# Substitutions along a shared strand: a minibinder for a Roadblock/LC7 protein

The starting design was an 89-residue minibinder that laid its second strand alongside a strand of its target, a Roadblock/LC7 domain-containing protein from unclassified Actinomycetota.

Target sequence: MNRRPVIVAIEEDADGDDVRVTITLDWEGRRHYGTAVGSAERSHRPRVAAEAALEAVERVGGNLQAELMAVATAEIGEARVALAQVRLGEDGEVLVGTALLADADPSLAAVRAVMAALNRRLGRVL

Starting binder: MVVLPLDNGNRRIYYIIEEPIDDDEIRELVNRMAEIVKRVEYDPDVDYEKALEEFEGIIKRFKEAGASPRLIRLAEDVYEAIKEAYESR

In silico complex, binder last:
């Protein structure tokens, strides 16, 4: 039934000016971990989380040659939305994903936006 | 989607239950788990020993009710995170 990796956990471990973010995905009963390090500043953490999510996805399937181009938030009416732009392969195909912030942490929303961007291509790889 | 946040100093972890839960008993157990996590995070007078005991009962009920392996493993991870918070205070 579930044809894509499921987000299980996001861990942020701050050390001075840096944060290490670890994303845990579950795929077919196995856990896969992606890790990224970046600025601990609150405004930068969603990007670090998105980078970690991309690595976690590479651990699940591999061979995506993916690059995180951008992470941003936007307001549409009363909603706040996380946006992620991911480039795949040497051809430079660009995918965009979105996720509502609602009451969620911006880092979680950014991770969900990355997963949404990749959703269609994950079905072809996995 | 259910999000279970646990903060411990410089470390913050969010446990996420993305999948929909169709079973009424399992859904109620998830709600009880979330209530315990909320007490641990926001109630300065929380009785950690009681919270951990309640959580152990929830995990036992998840297993008896046939909750998914993913949900059981997640619950066990949350239990350990609460235990670490208790041991760190």

The structures here were computed, not measured, and every change in binding reflects how a structure prediction model rated that variant's interface.

Binder residues N10, R12, Y14 and I16 formed backbone hydrogen bonds with target A14, E12, I10 and V8, respectively. Around that seam, binder R11 and R12 made salt bridges to target E11 and D105, while binder M1 and E18 reached target R112. The binder's third helix added salt bridges from R70 to target D26 and from D77 to target R31.

Each candidate was built from, and compared with, the best design so far, called the parent.

## R12D, Y14L and D77Q

In a word, the prediction for R12D, Y14L and D77Q together was worse, and by a wide margin. Both strand positions kept their backbone bonds, but binder D12 lost the salt bridge to target D105, and L14 lost both the hydrogen bond to D105 and the packing on target I10. On the helix, Q77 made a hydrogen bond to target R31 in place of a salt bridge. An extra negative charge near an acidic patch was a plausible problem, though no single substitution could be blamed.

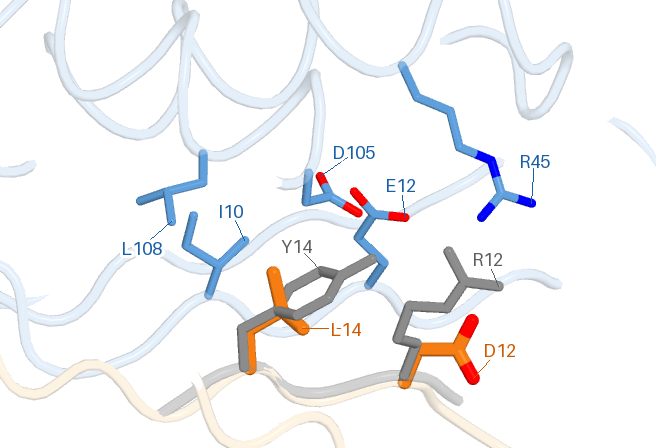
Y14L and R12D with target I10, E12, R45, D105 and L108, showing old side chains in gray, new ones in orange and target residues in blue. These views use one predicted model apiece and draw its polar contacts as dashes; the description keeps to bonds found in a majority of the models.

## L74W

L74W against the parent gave a large advantage in predicted binding to the parent. The leucine, in the binder's third helix, had only grazed target V8 and R31, and tryptophan found no steady contact. Binder E18 also lost its hold on target I7, and R70 its packing on target D26, suggesting that the bulky ring disturbed how the binder sat.

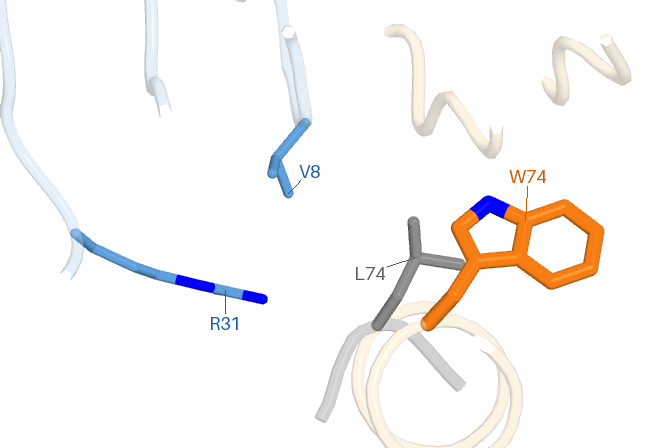
L74W with target V8 and R31.

## N10Q

N10Q, in the loop before the binder's second strand, was expected to lower affinity. Like asparagine, the longer glutamine packed on target A14 and kept the backbone bond to it. Binder R73 lost a hydrogen bond to the backbone of target G29, but the local contacts offered no explanation.

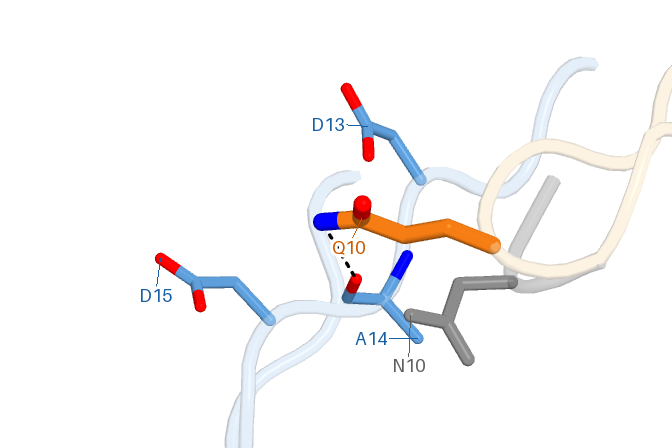
N10Q with target D13, A14 and D15.

## I16F

The call for I16F was that predicted binding fell sharply. Isoleucine on the binder strand had nestled against target V8, A9, I10 and L108. Phenylalanine traded packing on V8 for I7, while binder Y14 lost its packing on target I10 and D105, and binder E18 its hydrogen bond to I7. The patch was hydrophobic, but a ring was probably too large for it.

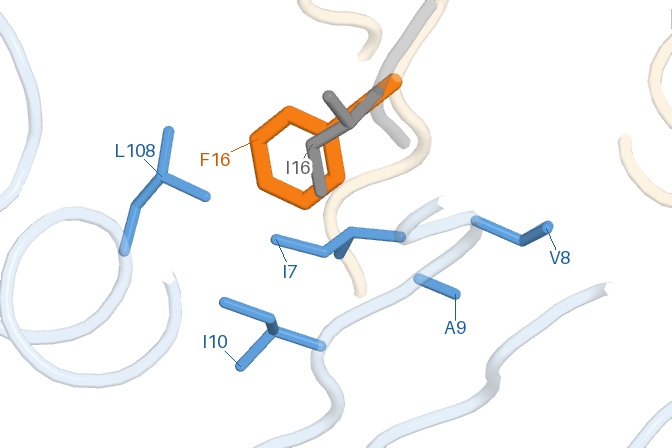
I16F with target I7, V8, A9, I10 and L108.

## M1N

Modelled binding deteriorated after M1N. The methionine at the binder's N-terminus had lain against target R112, which the shorter, polar asparagine hardly reached. Binder R12 also came close to the similarly charged target R42, and either change may have contributed.

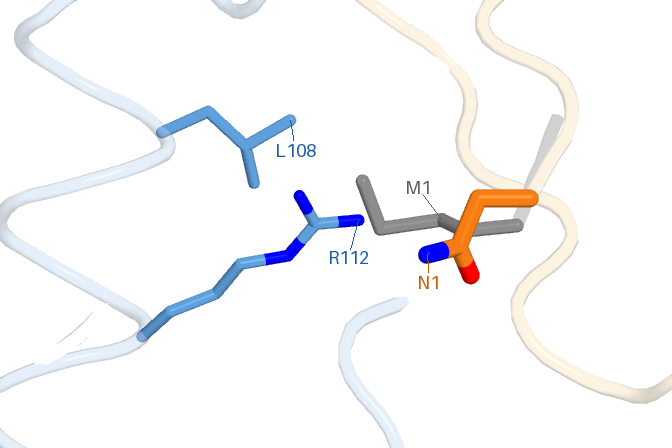
M1N with target L108 and R112.

## V3M

With V3M on the binder's first strand, predicted binding was down from the parent's. Methionine packed on target L108, which valine had only brushed, but binder M1 stopped packing on target R112. The longer side chain may have gained its contact at a neighbor's expense.

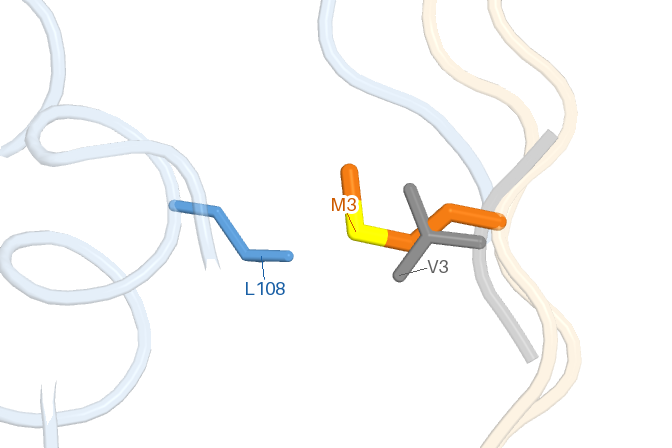
V3M with target L108.

## M1S

The computed verdict on M1S, in a word, was neutral. Serine replaced methionine's packing on target R112 with a hydrogen bond. Set beside M1N, this suggested that either way of engaging that arginine could serve.

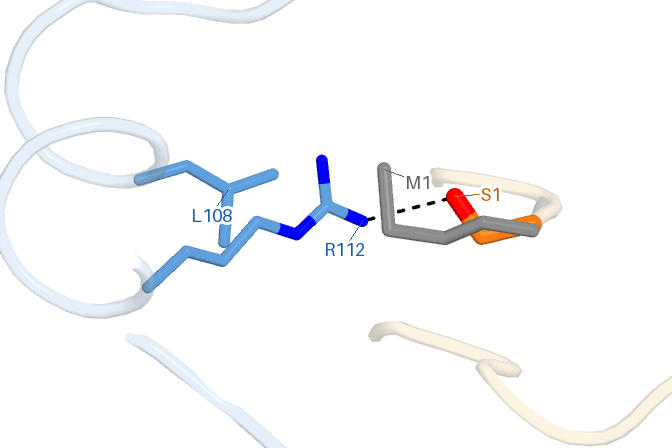
M1S with target L108 and R112.

## R12H

Between R12H and the parent, the edge in predicted binding went to the parent. Histidine kept the strand's backbone bond to target E12 but lost the salt bridge to target D105. Shorter and mostly uncharged, it was a poor stand-in for arginine, and here no other substitution clouded the comparison.

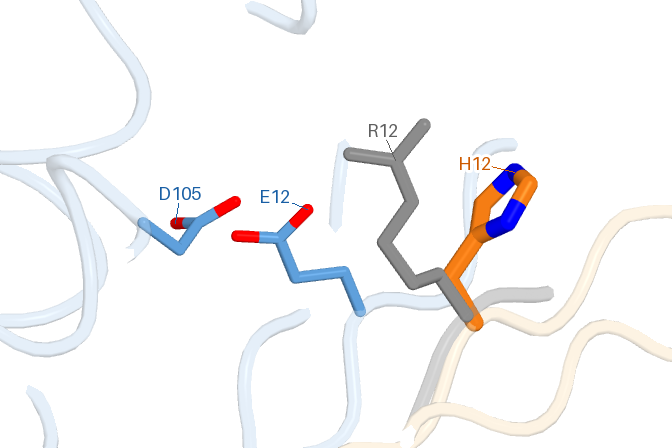
R12H with target E12 and D105.

## N10G

N10G was expected to leave affinity about intact. Glycine gave up packing on target A14 but kept the backbone bond, so the asparagine side chain seemed dispensable. The bond from binder R73 to target G29 vanished here too, making its loss an unlikely explanation for earlier declines.

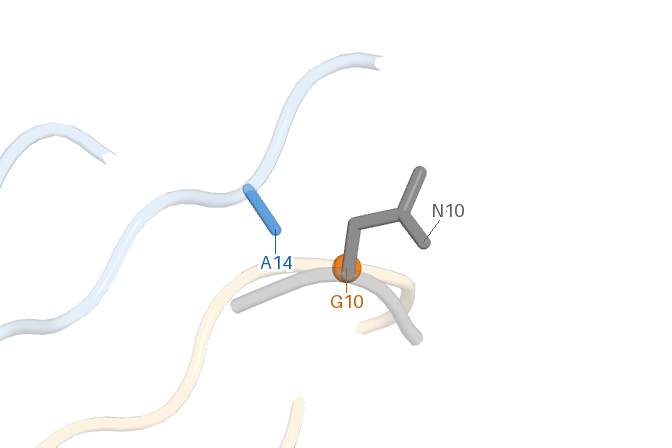
N10G with target A14.

## Y14F

For Y14F, the call was that predicted binding rose, and this candidate became the parent. Removing the hydroxyl cost a hydrogen bond to target D105, but the ring still packed on target I10 and D105, and the backbone bond held. Binder E18 also gained a salt bridge to target R4. The hydroxyl's bond may not have repaid the cost of shedding water, though the contacts left the cause uncertain.

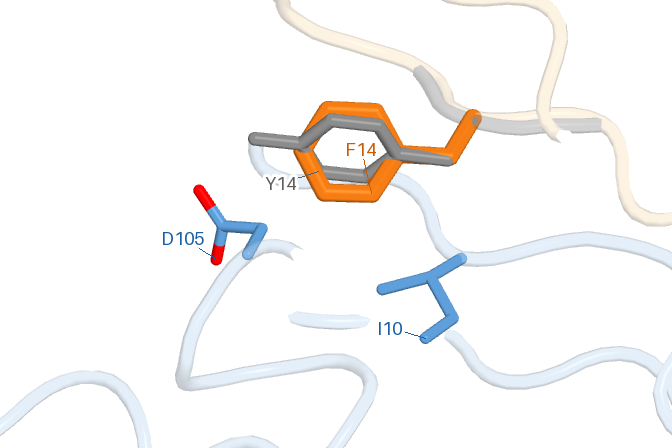
Y14F with target I10 and D105.

## M1H, R73G and L74Q

After M1H, R73G and L74Q, modelled binding deteriorated greatly. Binder H1 packed on and hydrogen-bonded to target R112, but lacked the contact with target L108 that methionine made in this parent. G73 eased a like-charge encounter with target R31 while giving up the packing there, and Q74 settled against target V8. Binder E18 lost contacts with target R4, V6 and I7. Glycine tends to destabilize helices, and leucine may have supported the fold, but the effects could not be separated.

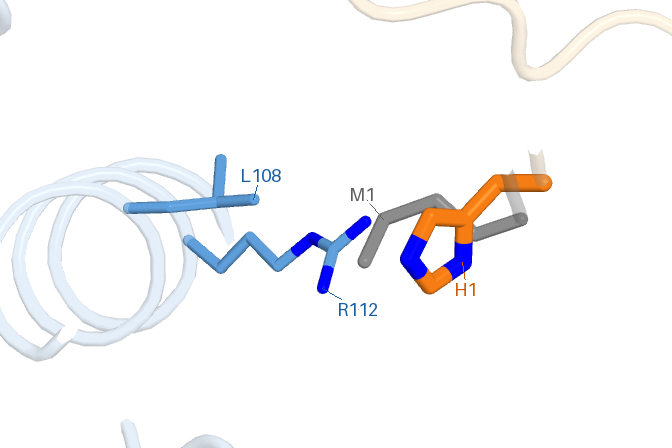
M1H with target L108 and R112.

## R11K, F14Y and V37A

R11K, F14Y and V37A put predicted binding far below the parent's. Binder K11 kept the salt bridge to target E11, while Y14 regained its hydrogen bond to target D105 but no longer packed on target I10. Binder R12 and E18 lost salt bridges to target E12 and R4, respectively. Position 37, in the binder's first helix, had no steady target contact either way, so any effect there was presumably indirect. Restoring tyrosine undid an earlier gain, but need not have caused the whole drop.

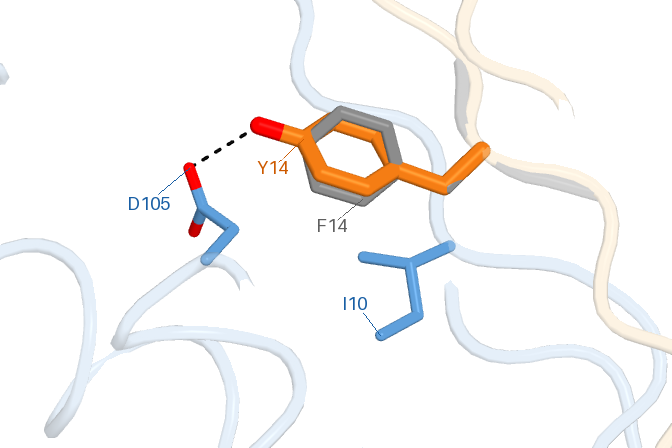
F14Y with target I10 and D105.

## I13T, I16V and E41K

One word summed up the prediction for I13T, I16V and E41K: better. All three were carried forward. Binder T13 packed on target E11 as isoleucine had, and V16 kept the backbone bond to target V8 while packing on target I7 and L108 instead of V8, A9, I10 and L108. K41, in the first helix, had no steady target contact, just like the glutamate before it. Threonine and valine both suit strands, and a more positive binder might suit this acidic surface, but no substitution could claim the gain alone.

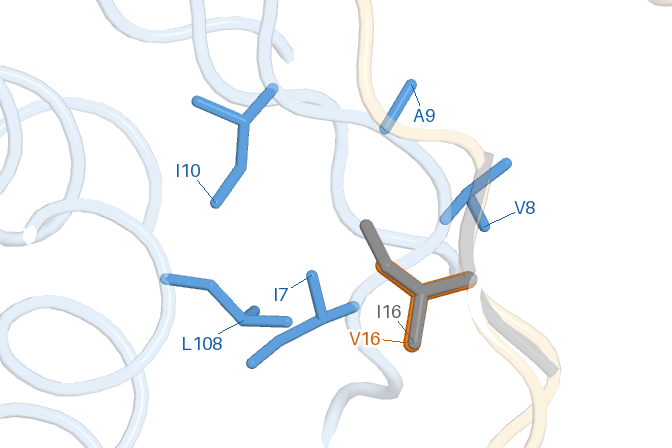
I16V with target I7, V8, A9, I10 and L108.

## V3I, R12K and R70Y

The combination of V3I, R12K and R70Y lost to the new parent on predicted binding. Binder I3 added target A104 to its contact with L108, and Y70 added packing on target V8 but gave up the salt bridge to target D26. Despite its positive charge, K12 made neither of the salt bridges that arginine had formed in this parent, to target E12 and D105. That loss echoed R12H, though it was not isolated here.

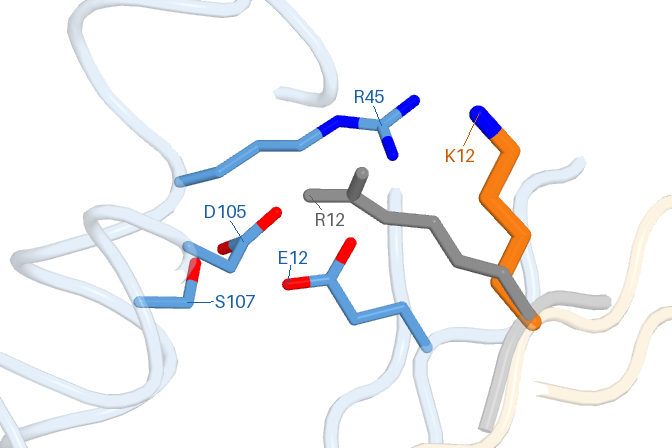
R12K with target E12, R45, D105 and S107.

## R12P

R12P was expected to lower affinity severely. Proline still packed on target E12 and kept a backbone bond to it, but both salt bridges went. Binder N10 and F14 also stopped packing on target A14 and I10, respectively. The rigid ring probably distorted the strand on top of removing its charge.

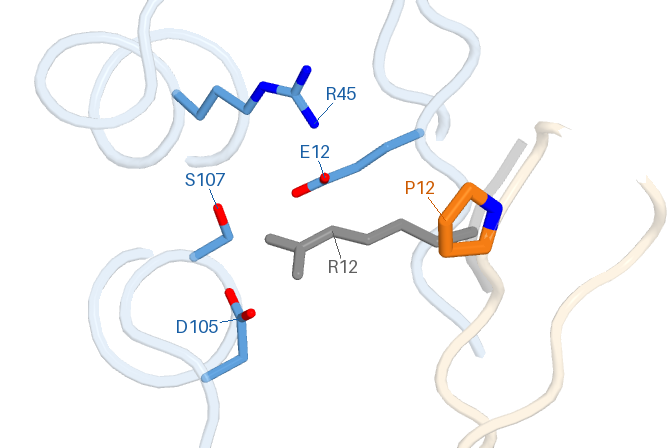
R12P with target E12, R45, D105 and S107.

## F14R

The call for F14R was flat predicted binding, so the parent stayed. Binder R14 exchanged the ring's packing on target I10 and D105 for salt bridges to target E12 and D105, while binder R12 lost its own bridge to D105. The new arginine seemed to take over part of its neighbor's job, offsetting the lost packing.

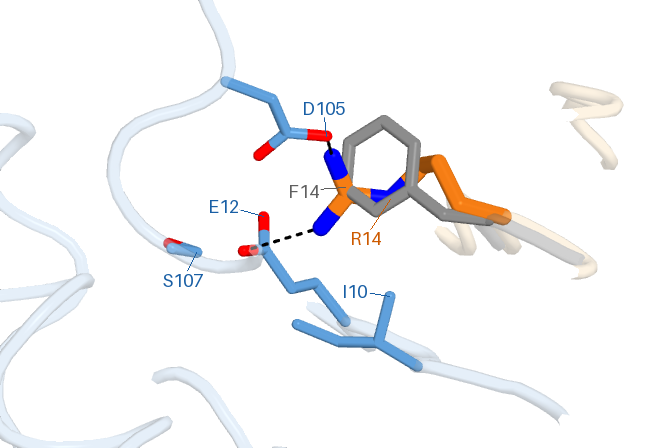
F14R with target I10, E12, D105 and S107.

## R70A

Modelled binding remained comparable after R70A, and the parent was kept. Alanine lost the salt bridge to target D26 and the packing on target V6, though binder E19 picked up contact with V6. This helix salt bridge apparently contributed little.

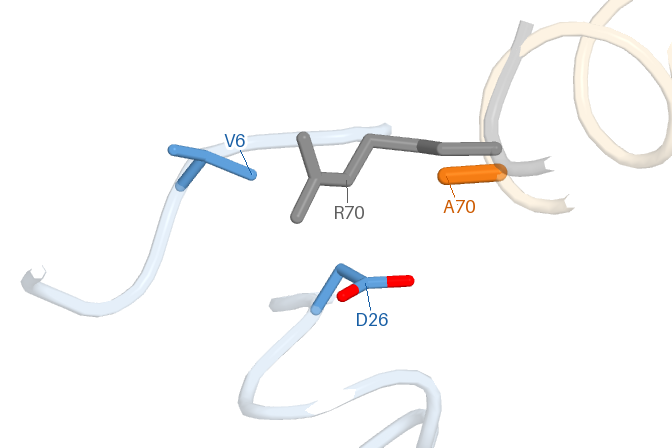
R70A with target V6 and D26.

## The final design

The best design overall carried Y14F together with I13T, I16V and E41K. It was predicted to bind better than the start, with a confidently modelled interface.

Final binder: MVVLPLDNGNRRTFYVIEEPIDDDEIRELVNRMAEIVKRVKYDPDVDYEKALEEFEGIIKRFKEAGASPRLIRLAEDVYEAIKEAYESR

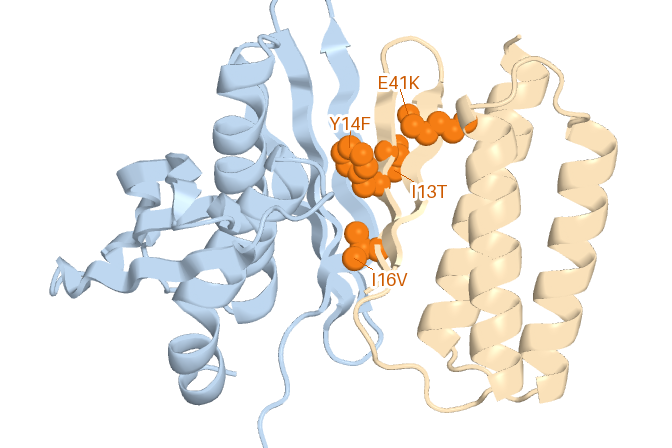
The whole final complex, with the target in pale blue, the binder in pale orange and side chains that differ from the start as orange spheres.

## What this target wants

The predictions favored a binder strand paired with target V8 through A14, using the backbone at binder positions 10, 12, 14 and 16. At 12 they favored arginine, which could reach target E12 and D105, over histidine and especially proline; aspartate and lysine appeared only in losing combinations. At 14, phenylalanine against target I10 beat tyrosine, and arginine facing the acidic residues did about as well as phenylalanine. Position 16 suited a compact, branched hydrophobic side chain, valine or isoleucine, near target L108.

Around that seam, the best design kept binder R11 paired with target E11, E18 against target V6 and I7, and D77 paired with target R31, though none was tested alone. Methionine or serine served at binder position 1, beside target R112, while asparagine fared worse. The side chains of binder N10 and R70 could be trimmed with little predicted cost. Added bulk was the recurring thing to avoid: V3M, N10Q, I16F and L74W each lowered predicted binding on their own.